# Mutating a minibinder against an HTH cro/C1-type domain

The binder covers a largely helical surface of its target, an HTH cro/C1-type domain-containing protein from unclassified Porticoccaceae. Leucine, valine, isoleucine and tryptophan side chains form a nonpolar patch there, with lysines and arginine nearby. The starting design has 63 residues, arranged as two helices joined by an acidic loop.

Target sequence: MTTKLSRKSSKNPSQKQSKKPSKMTTAGQALLDDVLAIKAGASAKTWSPEQLLVISVRKELHKTQPAFAKLLGIPVGTLRDWEQGRKQPDSAAVTLIKVAQRHPQVLEQLVA

Starting binder sequence: SEAEEEFERASRETDRKIERFQEILDDDDDDDDDDEDEMERIEEELMDFLIFASEYQRKKAAS

Every structure here is a model, and every gain, loss or tie in binding is computed rather than measured. Each mutant is made from the running best and compared with it. Mutations are always in the binder, and target residues are labelled as such.

## Mutant 1: E44D, L50Q

Both positions are in the second helix. E44 forms salt bridges with target R58 and K59, while L50 lies against target L31, D34, V35 and W47.

The pair is predicted to boost binding and becomes the running best. D44 keeps the salt bridges but loses a backbone hydrogen bond to target K59. Q50 still meets target L31 and W47 and hydrogen-bonds to target D34. An amide may suit this mixed polar and nonpolar spot, though neither mutation is tested alone.

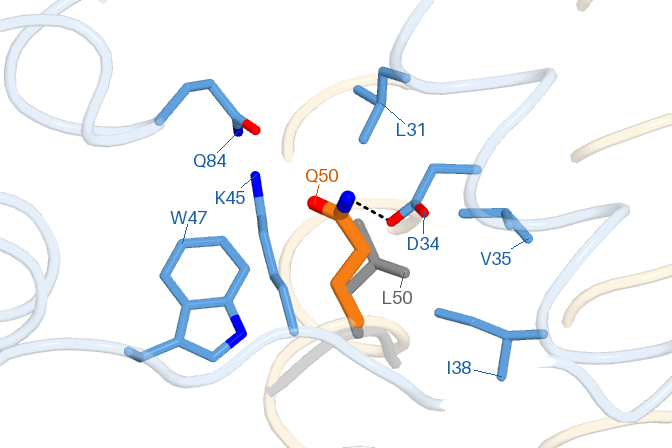
L50Q near target L31, D34 and W47, with the old side chain in gray, the new one in orange and target residues in blue. These views use one predicted model apiece and draw its polar contacts as dashes; the discussion ignores those that don't recur across predictions.

## Mutant 2: E36W, Q50F

E36 has no lasting contact with the target, whereas Q50 touches target L31 and W47 and bonds to target D34.

This mutant is predicted to diminish binding sharply, and the model cannot place it reliably. Phenylalanine cannot make the amide's hydrogen bond, and either new ring might be hard to accommodate, but there are no dependable contacts to check.

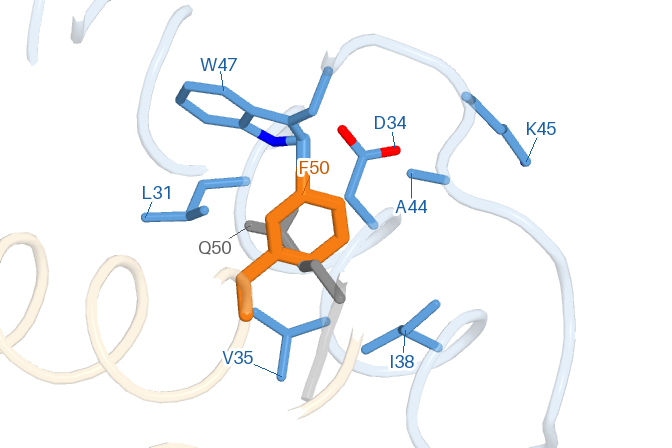
Q50F with target L31, D34, V35 and W47.

## Mutant 3: S11E, F21N

In the first helix, S11 hydrogen-bonds to target K39, and F21 rests on target G28 and L32.

The prediction is strongly deleterious, with no trustworthy bound arrangement. Glutamate could in principle pair with the lysine, but it may not fit where serine does. Asparagine also gives up the ring's broad nonpolar surface.

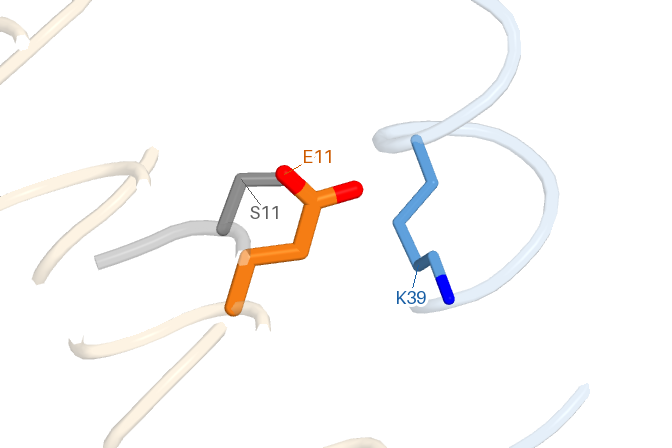
S11E beside target K39.

## Mutant 4: F21D, I24R, E40P

F21 covers target G28 and L32, I24 makes no persistent contact, and E40 lies against target T64 and P66.

Together these mutations are predicted to diminish binding greatly, leaving the binder's position uncertain. Aspartate brings charge to a nonpolar contact, and proline lacks the backbone NH that the second helix needs. Either could be responsible.

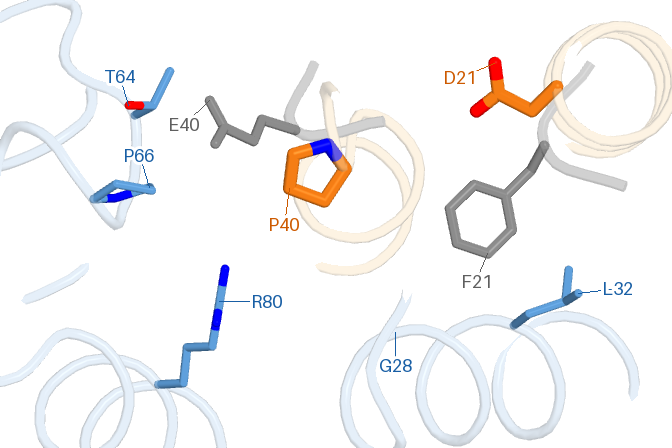
E40P and F21D laid onto the earlier design's pose, with target G28, L32, T64 and P66.

## Mutant 5: M39E, E43A, F49Y

M39 touches target M24, E43 touches target L31, and F49 spans target V35, I38 and K39.

The combination is predicted to be neutral and is not kept. E39 and Y49 retain their predecessors' partners, while A43 only grazes target M24 and L31. Binder E40 gains a salt bridge with target R80 and Q50 loses its bond to target D34, so small gains and losses may cancel.

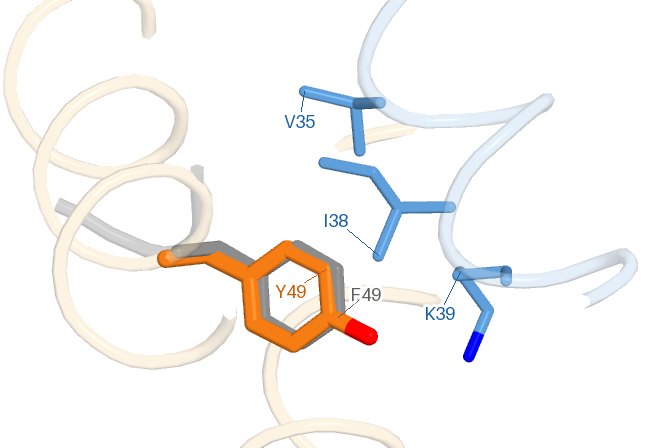
F49Y with target V35, I38 and K39.

## Mutant 6: F21Y, L25V, D30E, M47L

F21 sits on target G28 and L32, and M47 on target I55. L25 and the loop residue D30 only brush target Q29 and K20, respectively.

The set is predicted to be beneficial and is carried forward. L47 reaches target W47 as well as I55, Y21 and V25 settle against target M24, and E30 has no regular partner. Binder I24, D27 and D32 also pick up polar contacts with target K23. Better nonpolar fit and a closer hold on that lysine are both plausible explanations.

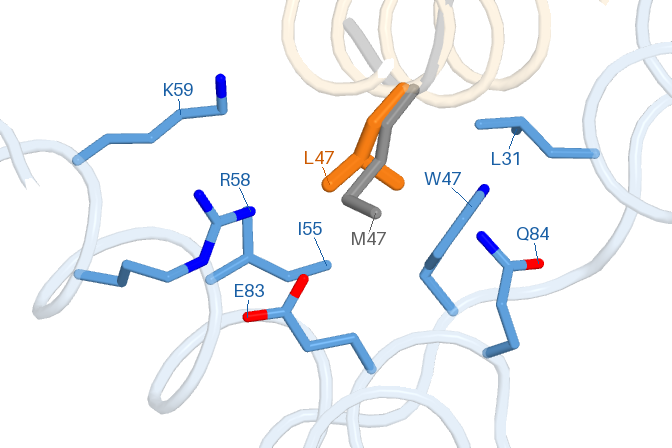
M47L with target W47, I55 and neighboring residues.

## Mutant 7: M39P, L46Q, L47K, I51V

M39 now touches target K23. L46 lies on target L31 and V35, while L47 and I51 share target W47 and I55.

A large deleterious effect is predicted, and no reliable complex emerges. The mutations make the nonpolar face of the second helix polar in two places, shorten it in another and add a helix-breaking proline. Any of these could undermine the interface.

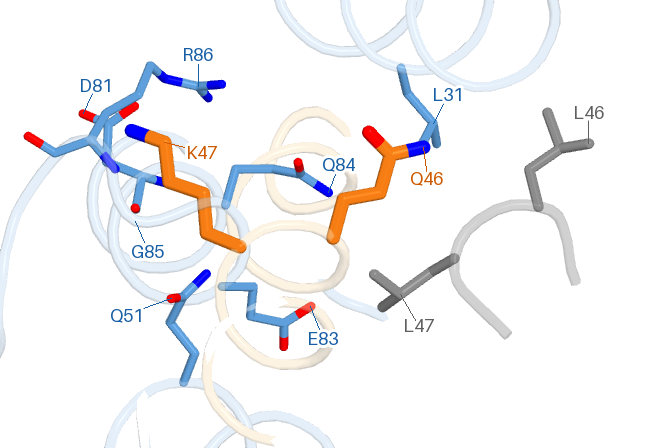
L47K and L46Q laid onto the earlier design's pose, with target L31, E83 and Q84 among the residues drawn.

## Mutant 8: D15T, E43K

D15 forms a salt bridge with target K39, and E43 rests against target L31.

These changes are predicted to diminish binding substantially. T15 offers target K39 only a hydrogen bond. K43 still touches target L31 but puts a positive charge near target R80, and binder Y21 and V25 leave target M24. A lost attraction together with a new repulsion is a likely explanation.

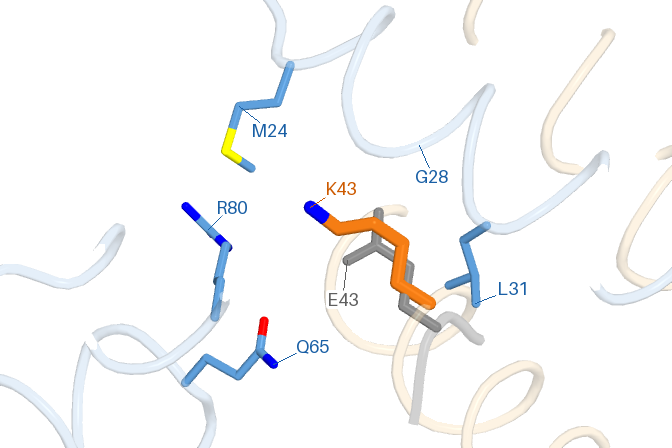
E43K with target L31 and R80.

## Mutant 9: D27S, E40D

In the loop, D27 makes a backbone hydrogen bond to target K23. E40 lies against target T64 and P66.

This pair is predicted to boost binding, so it becomes the running best. D40 keeps the same partners with a shorter side chain, and S27 only skims target K23. The contacts do not explain the gain.

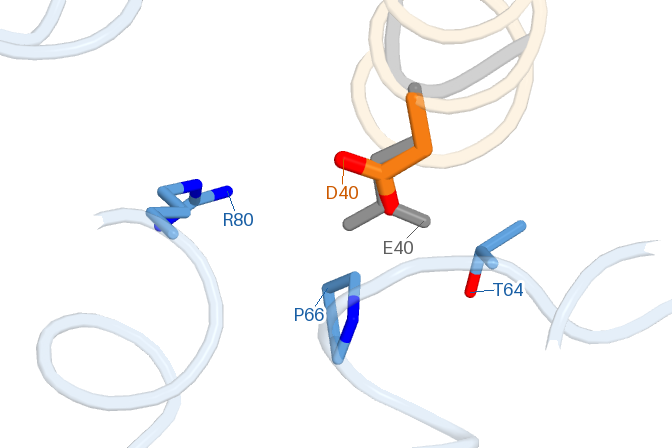
E40D with target T64, P66 and R80.

## Mutant 10: D44E, L46Y, Q57N

D44 pairs with target R58 and K59, and L46 touches target L31 and V35. Q57 lies along target S43 and A44 and hydrogen-bonds to the backbone of target A42 and A44.

The mutant is predicted to be highly deleterious, and its placement is unresolved. Tyrosine may crowd the leucine's site, or asparagine may fall short of the target backbone. D44E also reverses part of an earlier predicted gain.

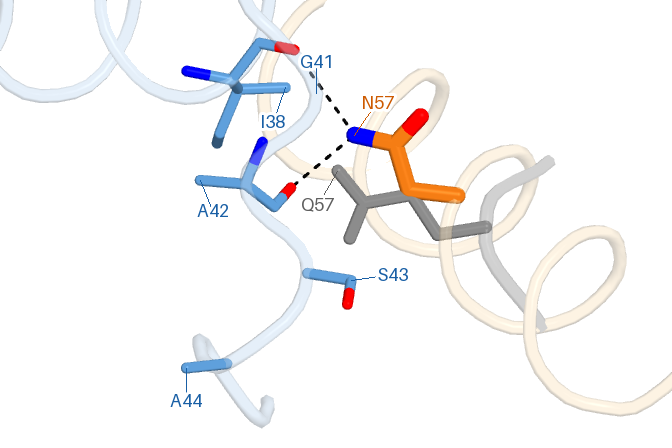
Q57N with target A42, S43 and A44.

## Mutant 11: Q50K, S54A

Q50 touches target L31 and W47 and now hydrogen-bonds to target Q84. S54 bonds to the backbone of target K45.

Binding is predicted to diminish steeply. Even so, K50 forms a salt bridge with target D34 and lies along target L31, V35, I38 and W47, and A54 touches target W47. The cost of partly burying a charge, or of losing the serine hydroxyl, may outweigh these additions.

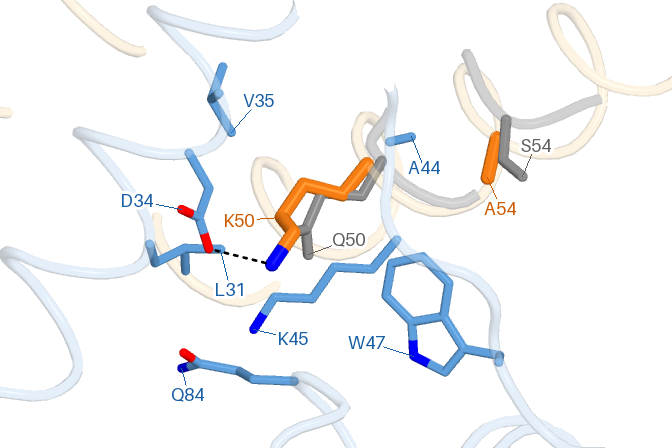
Q50K and S54A with target D34, K45 and W47.

## Mutant 12: E6R, D28E, D35E

E6 stays clear of the target, and D28 in the loop only brushes target K20. D35 forms a salt bridge with target K23.

The three are predicted to be beneficial and pass into the running best. E35 keeps the salt bridge, while R6 and E28 have no regular partners. Farther along, binder A53 meets target I38, S54 switches its hydrogen bond to target W47, and Q57 bonds to the backbone of target I38. The benefit may be indirect, since the mutated residues gain no contacts themselves.

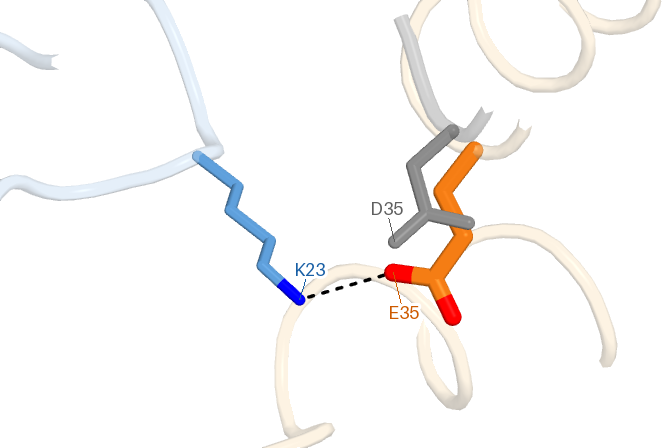
D35E beside target K23.

## Mutant 13: E36I, D44E, L46Y

E36 has no persistent partner, D44 bridges to target R58 and K59, and L46 sits on target L31 and V35.

The predicted effect is deleterious. I36 remains unengaged, E44 keeps the salt bridges, and Y46 adds target L32 to its neighbors. However, binder I18 leaves target L36, and D40 leaves target T64 and P66. The longer side chains may nudge the binder out of place. Mutant 10 shares D44E and L46Y, so suspicion falls on that pair without separating them.

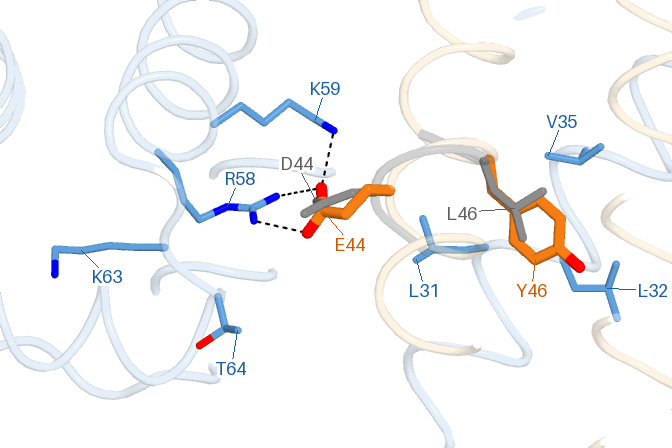
D44E and L46Y with target L31, L32, V35, R58 and K59.

## Mutant 14: M39Q, Q50Y

M39 lies against target K23, while Q50 touches target W47 and bonds to target Q84.

This pair is predicted to diminish binding severely. Q39 hydrogen-bonds to the backbone of target K23. Y50 spreads over target D34, V35, I38, A44 and W47 and bonds to the backbone of target K45, but binder D40 loses target T64 and P66. As with Q50F, a ring here may be too bulky for the helix to seat well.

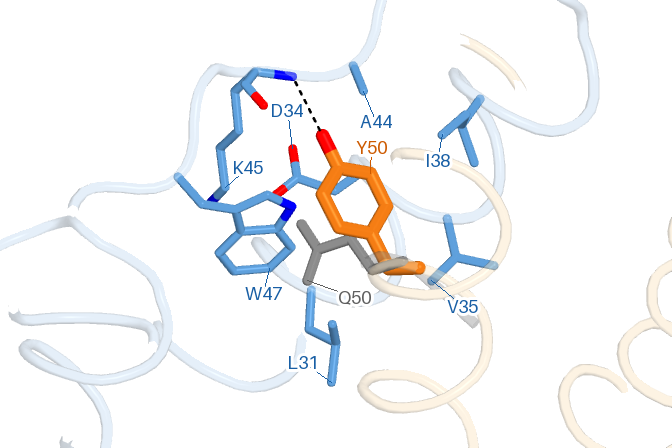
Q50Y with target D34, V35, I38, K45 and W47.

## Mutant 15: D15E, I24V, E43K, D48H

D15, E43 and D48 form salt bridges with target K39, R80 and K59, respectively. E43 also touches target L31, and I24 makes a backbone hydrogen bond to target K23.

The set is predicted to be very deleterious, and the binder shifts on the target. E15 keeps its salt bridge and meets target L32 and V35, but V24 and K43 disengage. H48 lies against target I55 and K59 without an ion pair. Removing acids that face basic residues probably contributes.

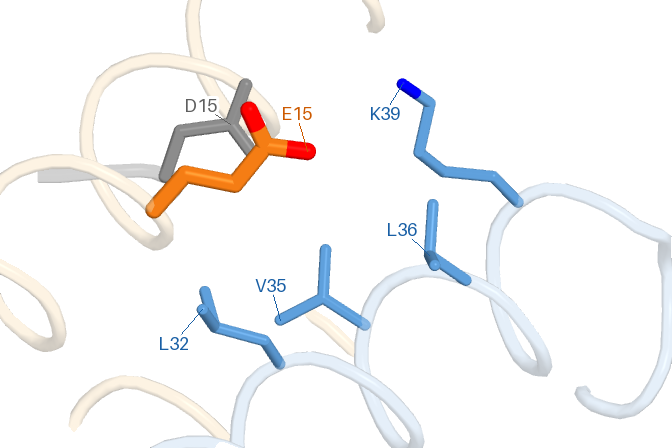
D15E with target L32, V35, L36 and K39, the old binder laid onto the new pose.

## Mutant 16: M39I, K59R

M39 touches target K23, and the binder's own K59 has no regular contact with the target.

These mutations are predicted to be neutral and are not adopted. Neither I39 nor R59 engages the target consistently, which suggests that the methionine contact contributes little.

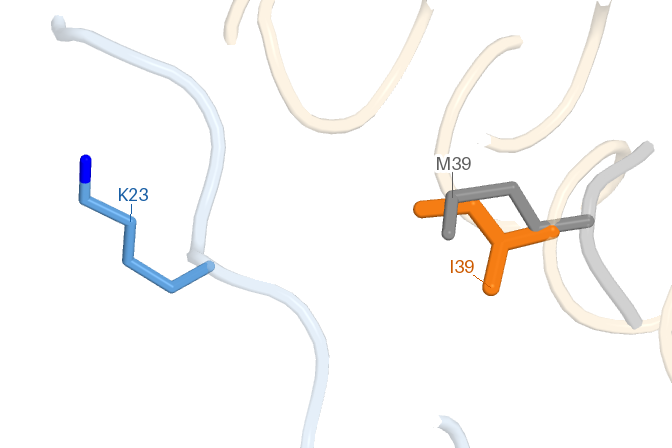
M39I with target K23.

## Mutant 17: D29E, F52Y

D29 in the loop grazes target K23, and F52 in the second helix has no lasting partner.

The predicted result is neutral, and the running best stands. E29 gains a backbone hydrogen bond to target K23, while Y52 stays off the interface. An exposed bond in a probably flexible loop may be worth little.

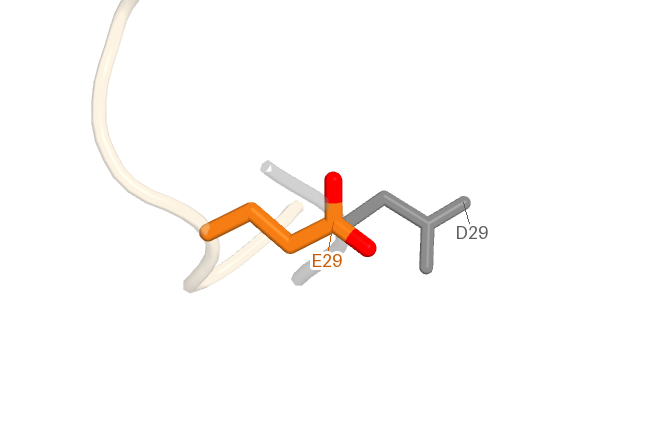
D29E, with no target residue close enough to be drawn.

## Mutant 18: F7R, M39R, F49L

F7 lies against target K39, M39 against target K23, and F49 against target V35 and K39.

The mutant is predicted to diminish binding markedly. R7 loses contact, R39 hardly reaches target K23, and L49 only brushes target V35 and I38. Binder E35 also loses its salt bridge with target K23. Both rings around target K39 are gone and arginines replace residues that faced lysines, so poorer packing and repulsion may both contribute.

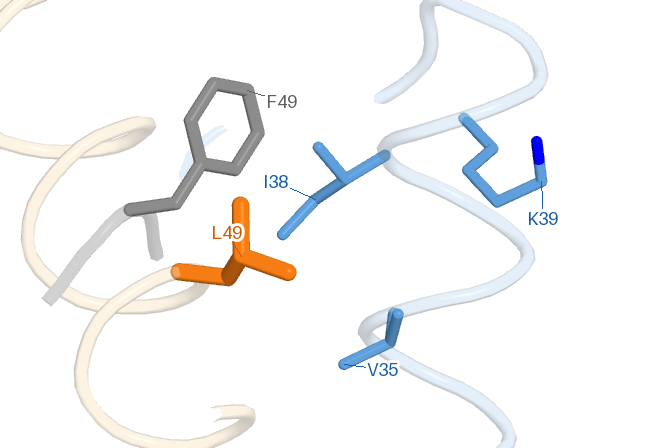
F49L with target V35, I38 and K39.

## The overall best design

Mutant 12 is the overall best, and its modelled interface is confident. It carries E6R, F21Y, L25V, D27S, D28E, D30E, D35E, E40D, E44D, M47L and L50Q, which together are predicted to boost binding greatly over the start.

Final binder sequence: SEAEERFERASRETDRKIERYQEIVDSEDEDDDDEEDEMDRIEDELLDFQIFASEYQRKKAAS

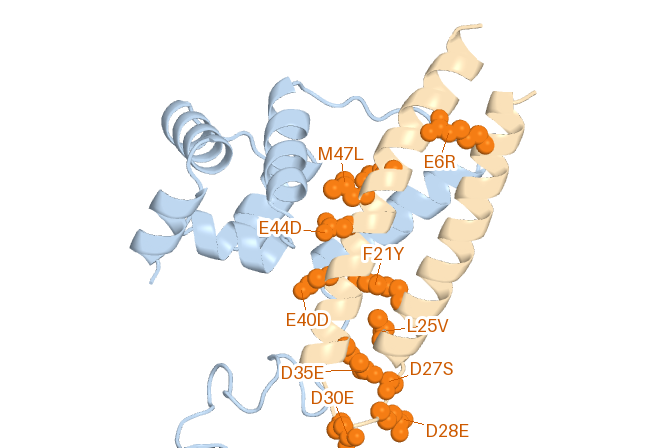
The whole final complex, with the target in pale blue, the binder in pale orange and side chains that differ from the start as orange spheres.

## What this target wants from a binder

Because the mutations come in groups, these preferences are inferences. The predictions favor a nonpolar face on the second helix, with L46 on target L31 and V35, L47 and I51 on target W47 and I55, and an aromatic ring at 49 beside target V35 and K39. From the first helix, I18 covers target L32 and L36, and Y21 and V25 cover target M24.

Around that core, the predictions favor acids facing the target's basic residues: D15 to target K39, E35 to target K23, D44 to target R58 and K59, and D48 to target K59. E43 pairs with target R80, although a mutant with alanine there is predicted to be neutral. Uncharged polar side chains supply hydrogen bonds, with S11 reaching target K39, Q50 target Q84, S54 target W47 and Q57 the target backbone.

The predictions disfavor mutants with lysine at 43, a ring or lysine at 50, tyrosine or glutamine at 46, a small polar residue at 21, or proline in the second helix. Extra contacts alone do not ensure better predicted binding: the favored designs keep the nonpolar face, the charge pairing and the seating of both helices together.